The target is the ECF RNA polymerase sigma-E factor from Myxococcota.

Target sequence: MSDAQLLRAWADGDKRAGEQLFERHFEAIARFFRNKLPADTQHEDLIQQTFLGCVEARDRFRGDSSFRSFLYAIAHNQLAKHWRSRSRDRVDLKSVSAFDLDPSPSAALARDQDQHQLLLALRRIPLDSQVALELHYWEAMTAAEIGEVLGVPLGTAKTRLRRAKQLLEAELRALDGGLRVEPTGTRLDTWARELKDALFEDPT

Starting nanobody: QLQLVESGGGLVQAGGSLRLSCTASGSPSQMGWFRQGPGKEREFVANILVRLGFTYYADSVKGRFTISRDNAKNTLYLQMNSLKSEDTAVYYCAADEYFQFKWDVWGKGTRVTVSS

The two are predicted to dock like this:
């Protein structure tokens, strides 16, 4: 069954359809939160709230976009809500990074120095830029799909992706400890995709 | 109709341990524990996704309480360690039967009293 069919069946009371959607998308939503939360936050609650939001918003899913874009938009709202609830100041995900909000080390594990530096750099760009890059590199989402997640037009999404990559490159150059090979456009793309493999591909 | 029966409540000294049980007549999508202390509103303690095994805890009990399930017996457990006086409450087993995040079935509760 397609994701849209499962969502409809779930909304109509089929608990197995809801469980299938959760199981199908759990790891992707876990990745979404992994490197973007405070060190003391249990990301499982945000995953559960994302799927609750999916149930609550089911009538608004029209099939004009992919179910993934719909689900990540809900996850993005949960991310924003979480950070706003922890801060007395107004939090704007377009302008503040996870590092600005919580300088503590990321809970994500890295296998070597280059991977560690990339994780640090990702946390030091604005959260919406981090979301855009991680969805692009780790989830193979198009600029159009990322625009749907962030609530912006396609042209804005393309511009934000380009700027987000520039910000990431600048943060990598600024970090102490260096990289074995200085990133370039194509090499950065390859390296960012390989980081997903290193962080999430070893559950055994 | 799904029915839930709690047991295992009692009197225990602070720092002690107690294990609650909840036997279900079926297999709901989620099961959980809630508690209501004297003069307080009912609050979430922990839950488990029955088929998938994922667990969630209230911040106040993390590291001290463990939720688990015996699938063969349709029995939910709450292992409570390092008990404090503020853990004194009636503990309720609850189920989300259809994975709607609505706790639609409740047990009658079991009383836990933690003395200092």
């Amino acid at each position: 069954m397609s994701d849209a069919q499962l969502l409809r069946a779930w909304a109509d009371g089929d608990k197995r359809a809801g469980e299938q959607l959760f199981e199908r998308h759990f790891e992707a939503i876990a990745r979404f939160f992994r490197n973007k939360l405070p060190a003391d936050t249990q990301h499982e609650d945000l995953i559960q709230q994302t799927f609750l939001g999916c149930v609550e918003a089911r009538d608004r899913f029209r099939g004009d976009s992919s179910f993934r874009s719909f689900l990540y938009a809900i996850a993005h709202n949960q991310l924003a809500k979480h950070w706003r609830s922890r801060s007395r100041d107004r939090v704007d995900l377009k302008s503040v990074s996870a590092f600005d909000l919580d300088p503590s080390p990321s809970a994500a594990l890295a296998r070597d120095q280059d991977q560690h530096q990339l994780l640090l750099a990702l946390r030091r760009i604005p959260l919406d830029s981090q979301v855009a890059l991680e969805l692009h590199y780790w989830e193979a989402m198009t600029a159009a799909e990322i625009g749907e997640v962030l609530g912006v037009p396609l042209g804005t999404a393309k511009t934000r992706l380009r700027r987000a990559k520039q910000l990431l490159e600048a943060e990598l150059r600024a970090l102490d400890g260096g990289l074995r090979v200085e990133p370039t456009g194509t090499r950065l793309d390859t390296w960012a995709r390989e980081l997903k493999d290193a962080l999430f591909e070893d559950p055994t | 109709q799904l029915q839930l029966v709690e047991s295992g409540g009692g009197l225990v000294q602070a720092g002690g341990s107690l294990r609650l049980s909840c036997t279900a007549s079926g297999s709901p999508s989620q099961m959980g524990w809630f508690r209501q202390g004297p003069g307080k509103e009912r609050e979430f303690v922990a839950n488990i996704l029955v088929r998938l095994g994922f667990t969630y805890y209230a911040d106040s009990v993390k590291g001290r309480f463990t939720i688990s399930r015996d699938n063969a017996k349709n029995t939910l457990y709450l292992q409570m360690n390092s008990l404090k006086s503020e853990d004194t409450a009636v503990y309720y087993c609850a189920a989300d039967e259809y994975f709607q995040f609505k706790w639609d079935v409740w047990g009658k509760g079991t009383r836990v009293t933690v003395s200092s």

All structures and binding changes here were computed, and none was confirmed by measurement.

With N47R and R51K, the binder was predicted to engage the target far less well than its parent, the starting design. Binder R51 had formed salt bridges with target E19 and E23, while N47 only grazed target Q48. The variant had no reliable pose, so neither swap could be singled out.

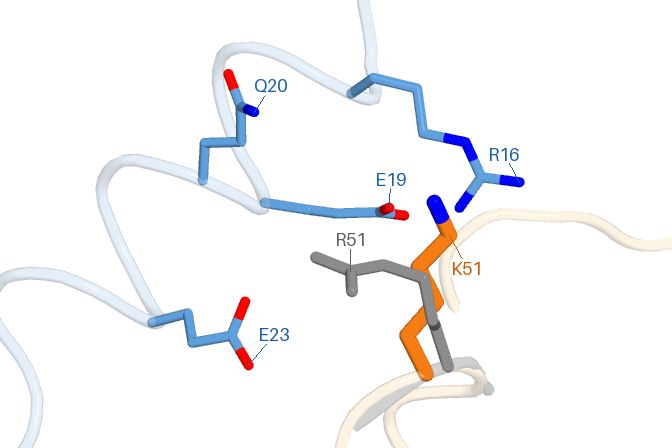
R51K on the parent's pose near target R16, E19, Q20 and E23, with the old side chain gray, the new orange and target residues blue. The close-ups each come from a single predicted structure, whose polar contacts are dashed; the text counts only contacts that most of the models share.

Carrying Y98E and F99L, the binder far outperformed the parent in predicted binding and took its place. Y98 had only brushed the target, whereas E98 formed a salt bridge with target K15, a plausible source of the gain. L99 kept packing against target W10, G18 and E19 but lost F22. The pose also shifted, bringing binder F44 against target Q42 and E44.

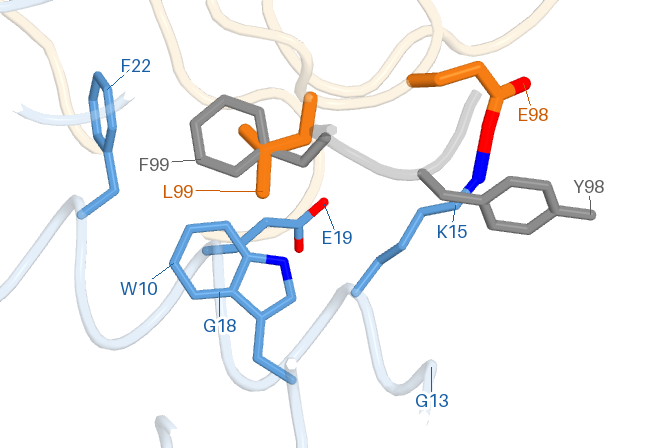
Y98E and F99L with target W10, G13, K15, G18, E19 and F22.

The Q30N and L52I variant, modelled with the target, seemed a far weaker binder. Binder Q30 had hydrogen-bonded to target Q48, and binder L52 had rested on target E19, Q20 and E23. A shorter amide or an earlier branch point might fit poorly, but no trustworthy pose emerged.

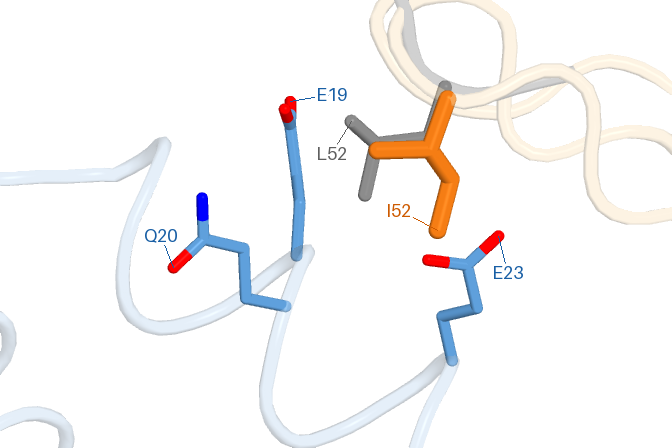
L52I on the parent's pose, beside target E19, Q20 and E23.

In the computed complex, the R51E and L99V variant bound far less favorably and could not be placed with confidence. Glutamate may have been repelled by target E19, formerly R51's salt-bridge partner, and valine has less reach toward target W10.

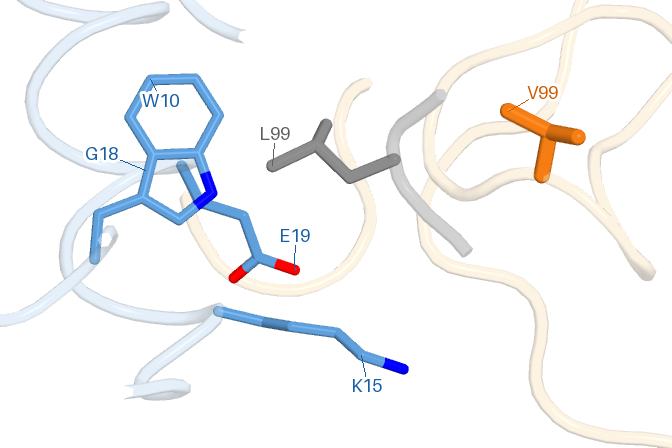
L99V on the parent's pose, near target W10, K15, G18 and E19.

When the binder took on R51G and L99F, its predicted engagement improved, making this the new parent. G51 traded the salt bridge with target E19 for a backbone hydrogen bond, and binder L52 gained one too. F99 regained a backbone hydrogen bond to target W10 and added packing on K15 and F22, suggesting that a ring fills this partly aromatic patch well. Either swap could have driven the gain.

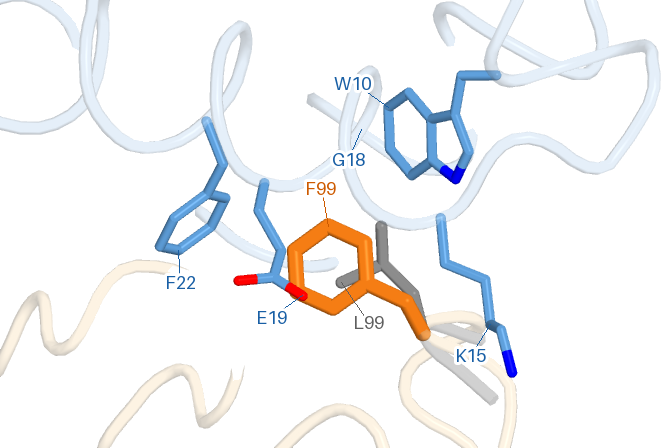
L99F among target W10, K15, G18, E19 and F22.

A binder bearing L49M and E98Q fell far short of the parent in predicted binding. Neutral Q98 lost the salt bridge to target K15, M49 kept target F22 but left E19, and the pose shifted. The missing charge pair was a plausible cause, though it was not isolated.

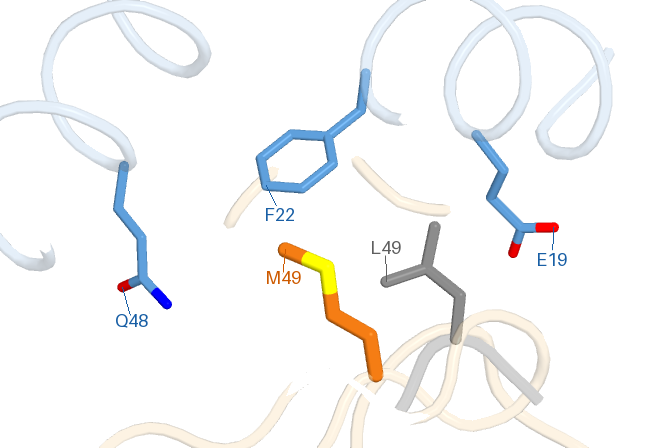
L49M beside target E19, F22 and Q48.

Modelled with the target, the E98R and W103Y variant looked far weaker. It adopted a different pose, without E98's salt bridge to target K15 or W103's hydrogen bond to target Q48. An arginine in the old pose would have faced a like-charged lysine, which may explain the move.

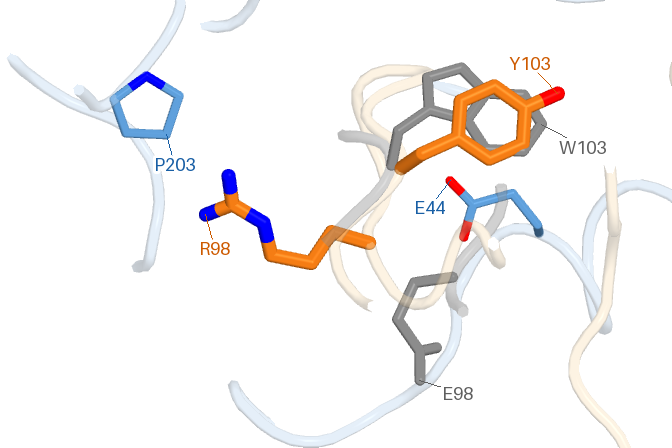
E98R and W103Y near target E44 and P203, with the parent laid onto the new pose.

The F101I and W103S variant was computed to bind far less favorably. Binder F101 had packed against target W10, F22 and Q48, with W103 also bonding to Q48. Removing both large aromatics probably stripped away useful surface, although there was no dependable pose to inspect.

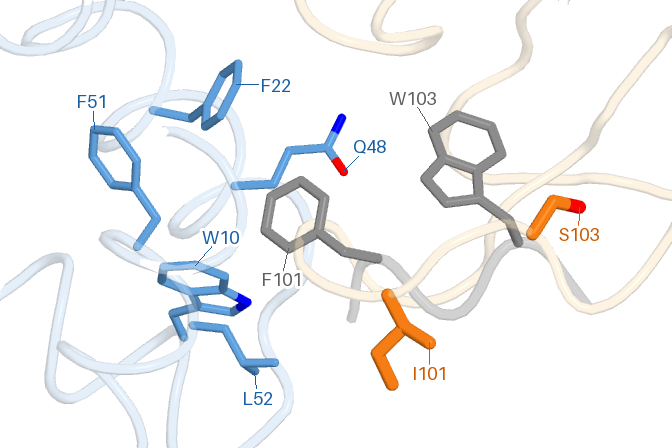
F101I and W103S on the parent's pose, with target W10, F22, Q48, F51 and L52.

With E98N and F99L, engagement was predicted to be severely impaired. N98 only grazed target K15, and L99 lost target F22 and the backbone bond to W10. Leucine had served in an earlier parent alongside E98, so suspicion fell more on the lost salt bridge.

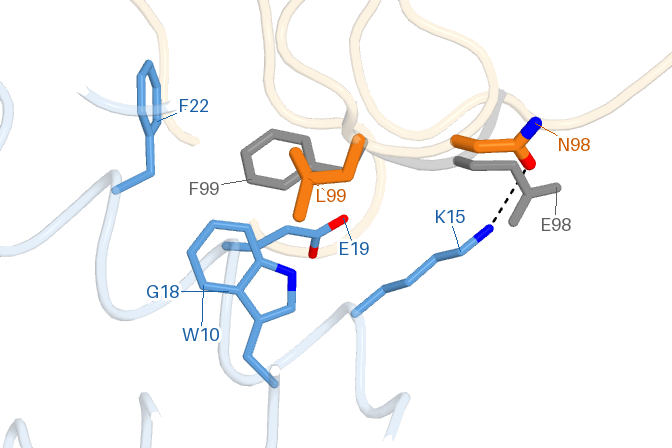
E98N and F99L with target W10, K15, G18, E19 and F22.

The binder carrying F54M and Y56F trailed the parent badly in predicted binding, and its pose was uncertain. Both original rings had lain against target F22 and F26, and Y56 had hydrogen-bonded to target Q48. Losing one ring, the other's hydroxyl, or both could have been responsible.

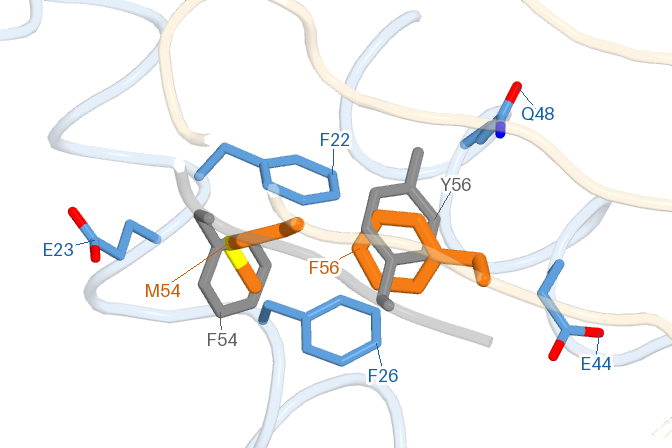
F54M and Y56F with target F22, E23, F26, E44 and Q48.

The S29D and L49F variant appeared a much weaker binder when modelled. D29 gained a salt bridge with target K15, but binder E98 lost its own. F49 touched target E19 and F22 as leucine had, while binder F99 lost its contact with F22. The new residues may have competed with established ones for the same partners.

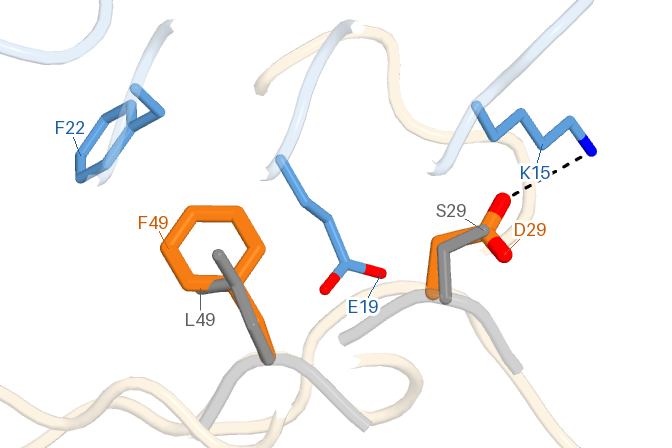
S29D and L49F beside target K15, E19 and F22.

In the computed complex, the L49M and G51H variant bound about as favorably as the parent, which was retained. M49 preserved the packing on target E19 and F22, and H51 hydrogen-bonded to target R16 in place of glycine's bond to E19. Methionine's tolerance here pointed to E98Q as the likelier problem in their earlier pairing.

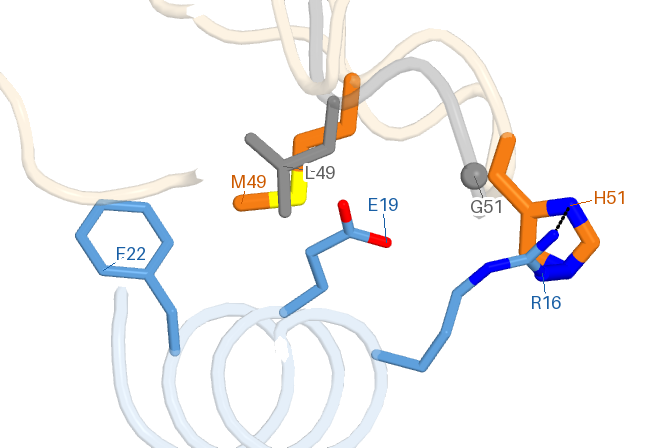
L49M and G51H beside target R16, E19 and F22.

Taking on F54Y and F101L was predicted to weaken engagement greatly. Y54 kept target F26 but exchanged F22 and E23 for E27. L101 kept target W10 and F22 and exchanged Q48 for target F51 and L52. Binder G51 and L52 also lost their backbone bonds to target E19, so the swaps may have unseated that loop.

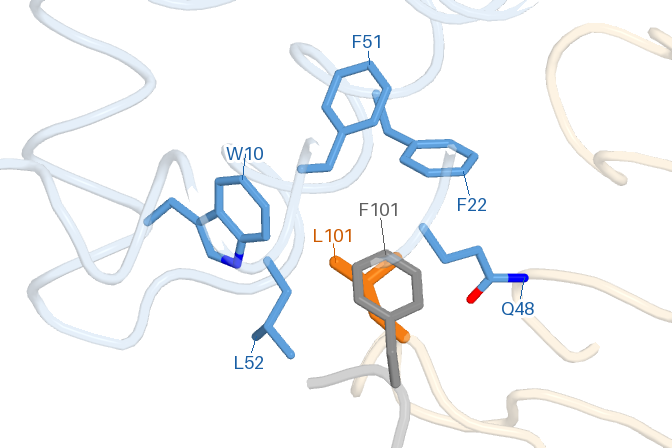
F101L among target W10, F22, Q48, F51 and L52.

Carrying F99L and W103Y, the binder roughly matched the parent in predicted binding and was not carried forward. L99 again gave up target F22, while Y103 packed on target Q48 and hydrogen-bonded to E44. New hydrogen bonds from binder Q30 and Y56 may have compensated. Both swaps had fared poorly when E98 was replaced too, further implicating that glutamate.

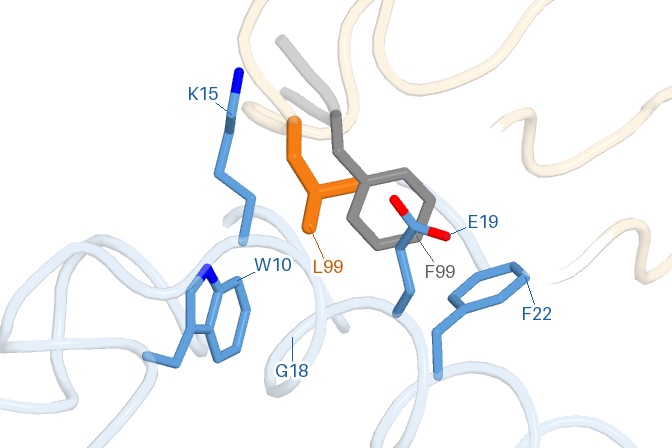
F99L against target W10, K15, G18, E19 and F22.

The modelled L49F and E97R variant seemed far weaker and yielded no convincing pose. Phenylalanine may be too bulky for leucine's place against target E19 and F22. E97 had only skimmed target K15, but arginine there could have introduced repulsion.

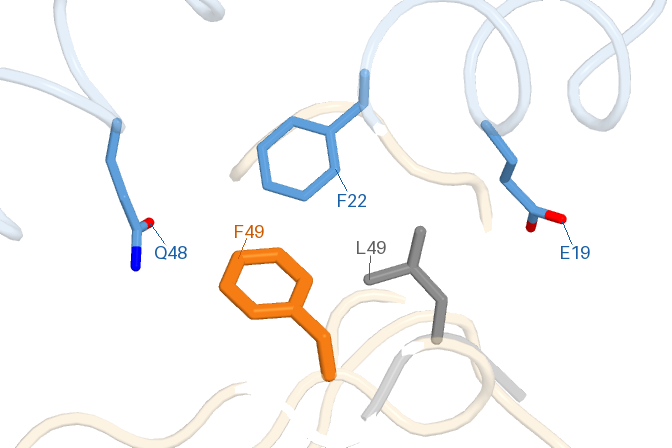
L49F on the parent's pose, near target E19, F22 and Q48.

The G51R and L52R variant was computed to bind more favorably and became the parent. R51 restored the salt bridge with target E19, despite lying near the positive K15 and R16. R52 kept leucine's packing on target E19, Q20 and E23 and added a salt bridge to E23. Arginine's long chain and charged tip seemed to suit this acidic stretch of helix, though the two swaps were not separated.

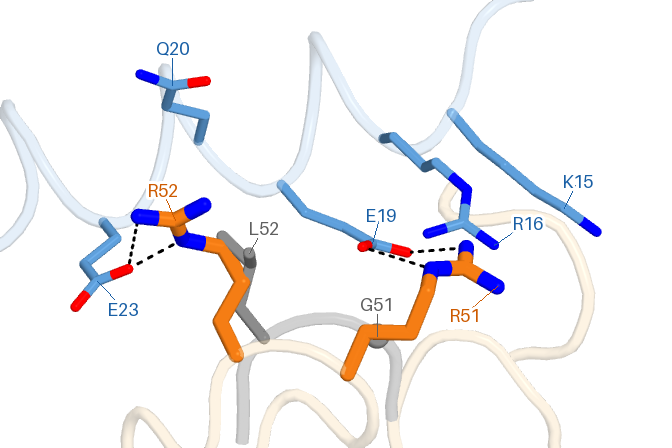
G51R and L52R with target K15, R16, E19, Q20 and E23.

That variant was the best overall. It differed from the start only by L52R and Y98E, yet was predicted to bind far better.

Final sequence: QLQLVESGGGLVQAGGSLRLSCTASGSPSQMGWFRQGPGKEREFVANILVRRGFTYYADSVKGRFTISRDNAKNTLYLQMNSLKSEDTAVYYCAADEEFQFKWDVWGKGTRVTVSS

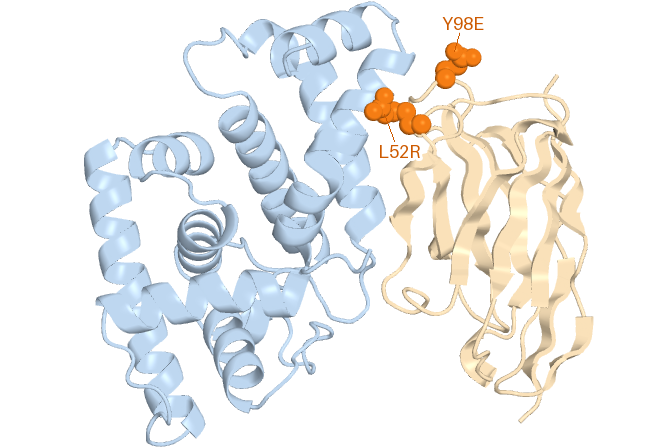
The whole final complex, with the target pale blue, the binder pale orange and the side chains changed from the start as orange spheres.

The predictions favored matched charges around an aromatic core. On the binder, that meant glutamate at 98 for target K15, and arginines at 51 and 52 for target E19 and E23, although 51 also accommodated glycine or histidine. In the core, binder F99 and F101 covered target W10 and F22, binder F54 and Y56 covered target F26, and binder L49 sat against target E19 and F22. Binder Y56 and W103 added hydrogen bonds to target Q48. Methionine at 49, leucine at 99 and tyrosine at 103 were tolerated in some pairings.

The predictions argued most consistently against losing the salt bridge from binder E98. They also disfavored phenylalanine at 49, an acid at 51, and replacements for the aromatics at 54, 56 and 101, though each of those warnings came from paired swaps.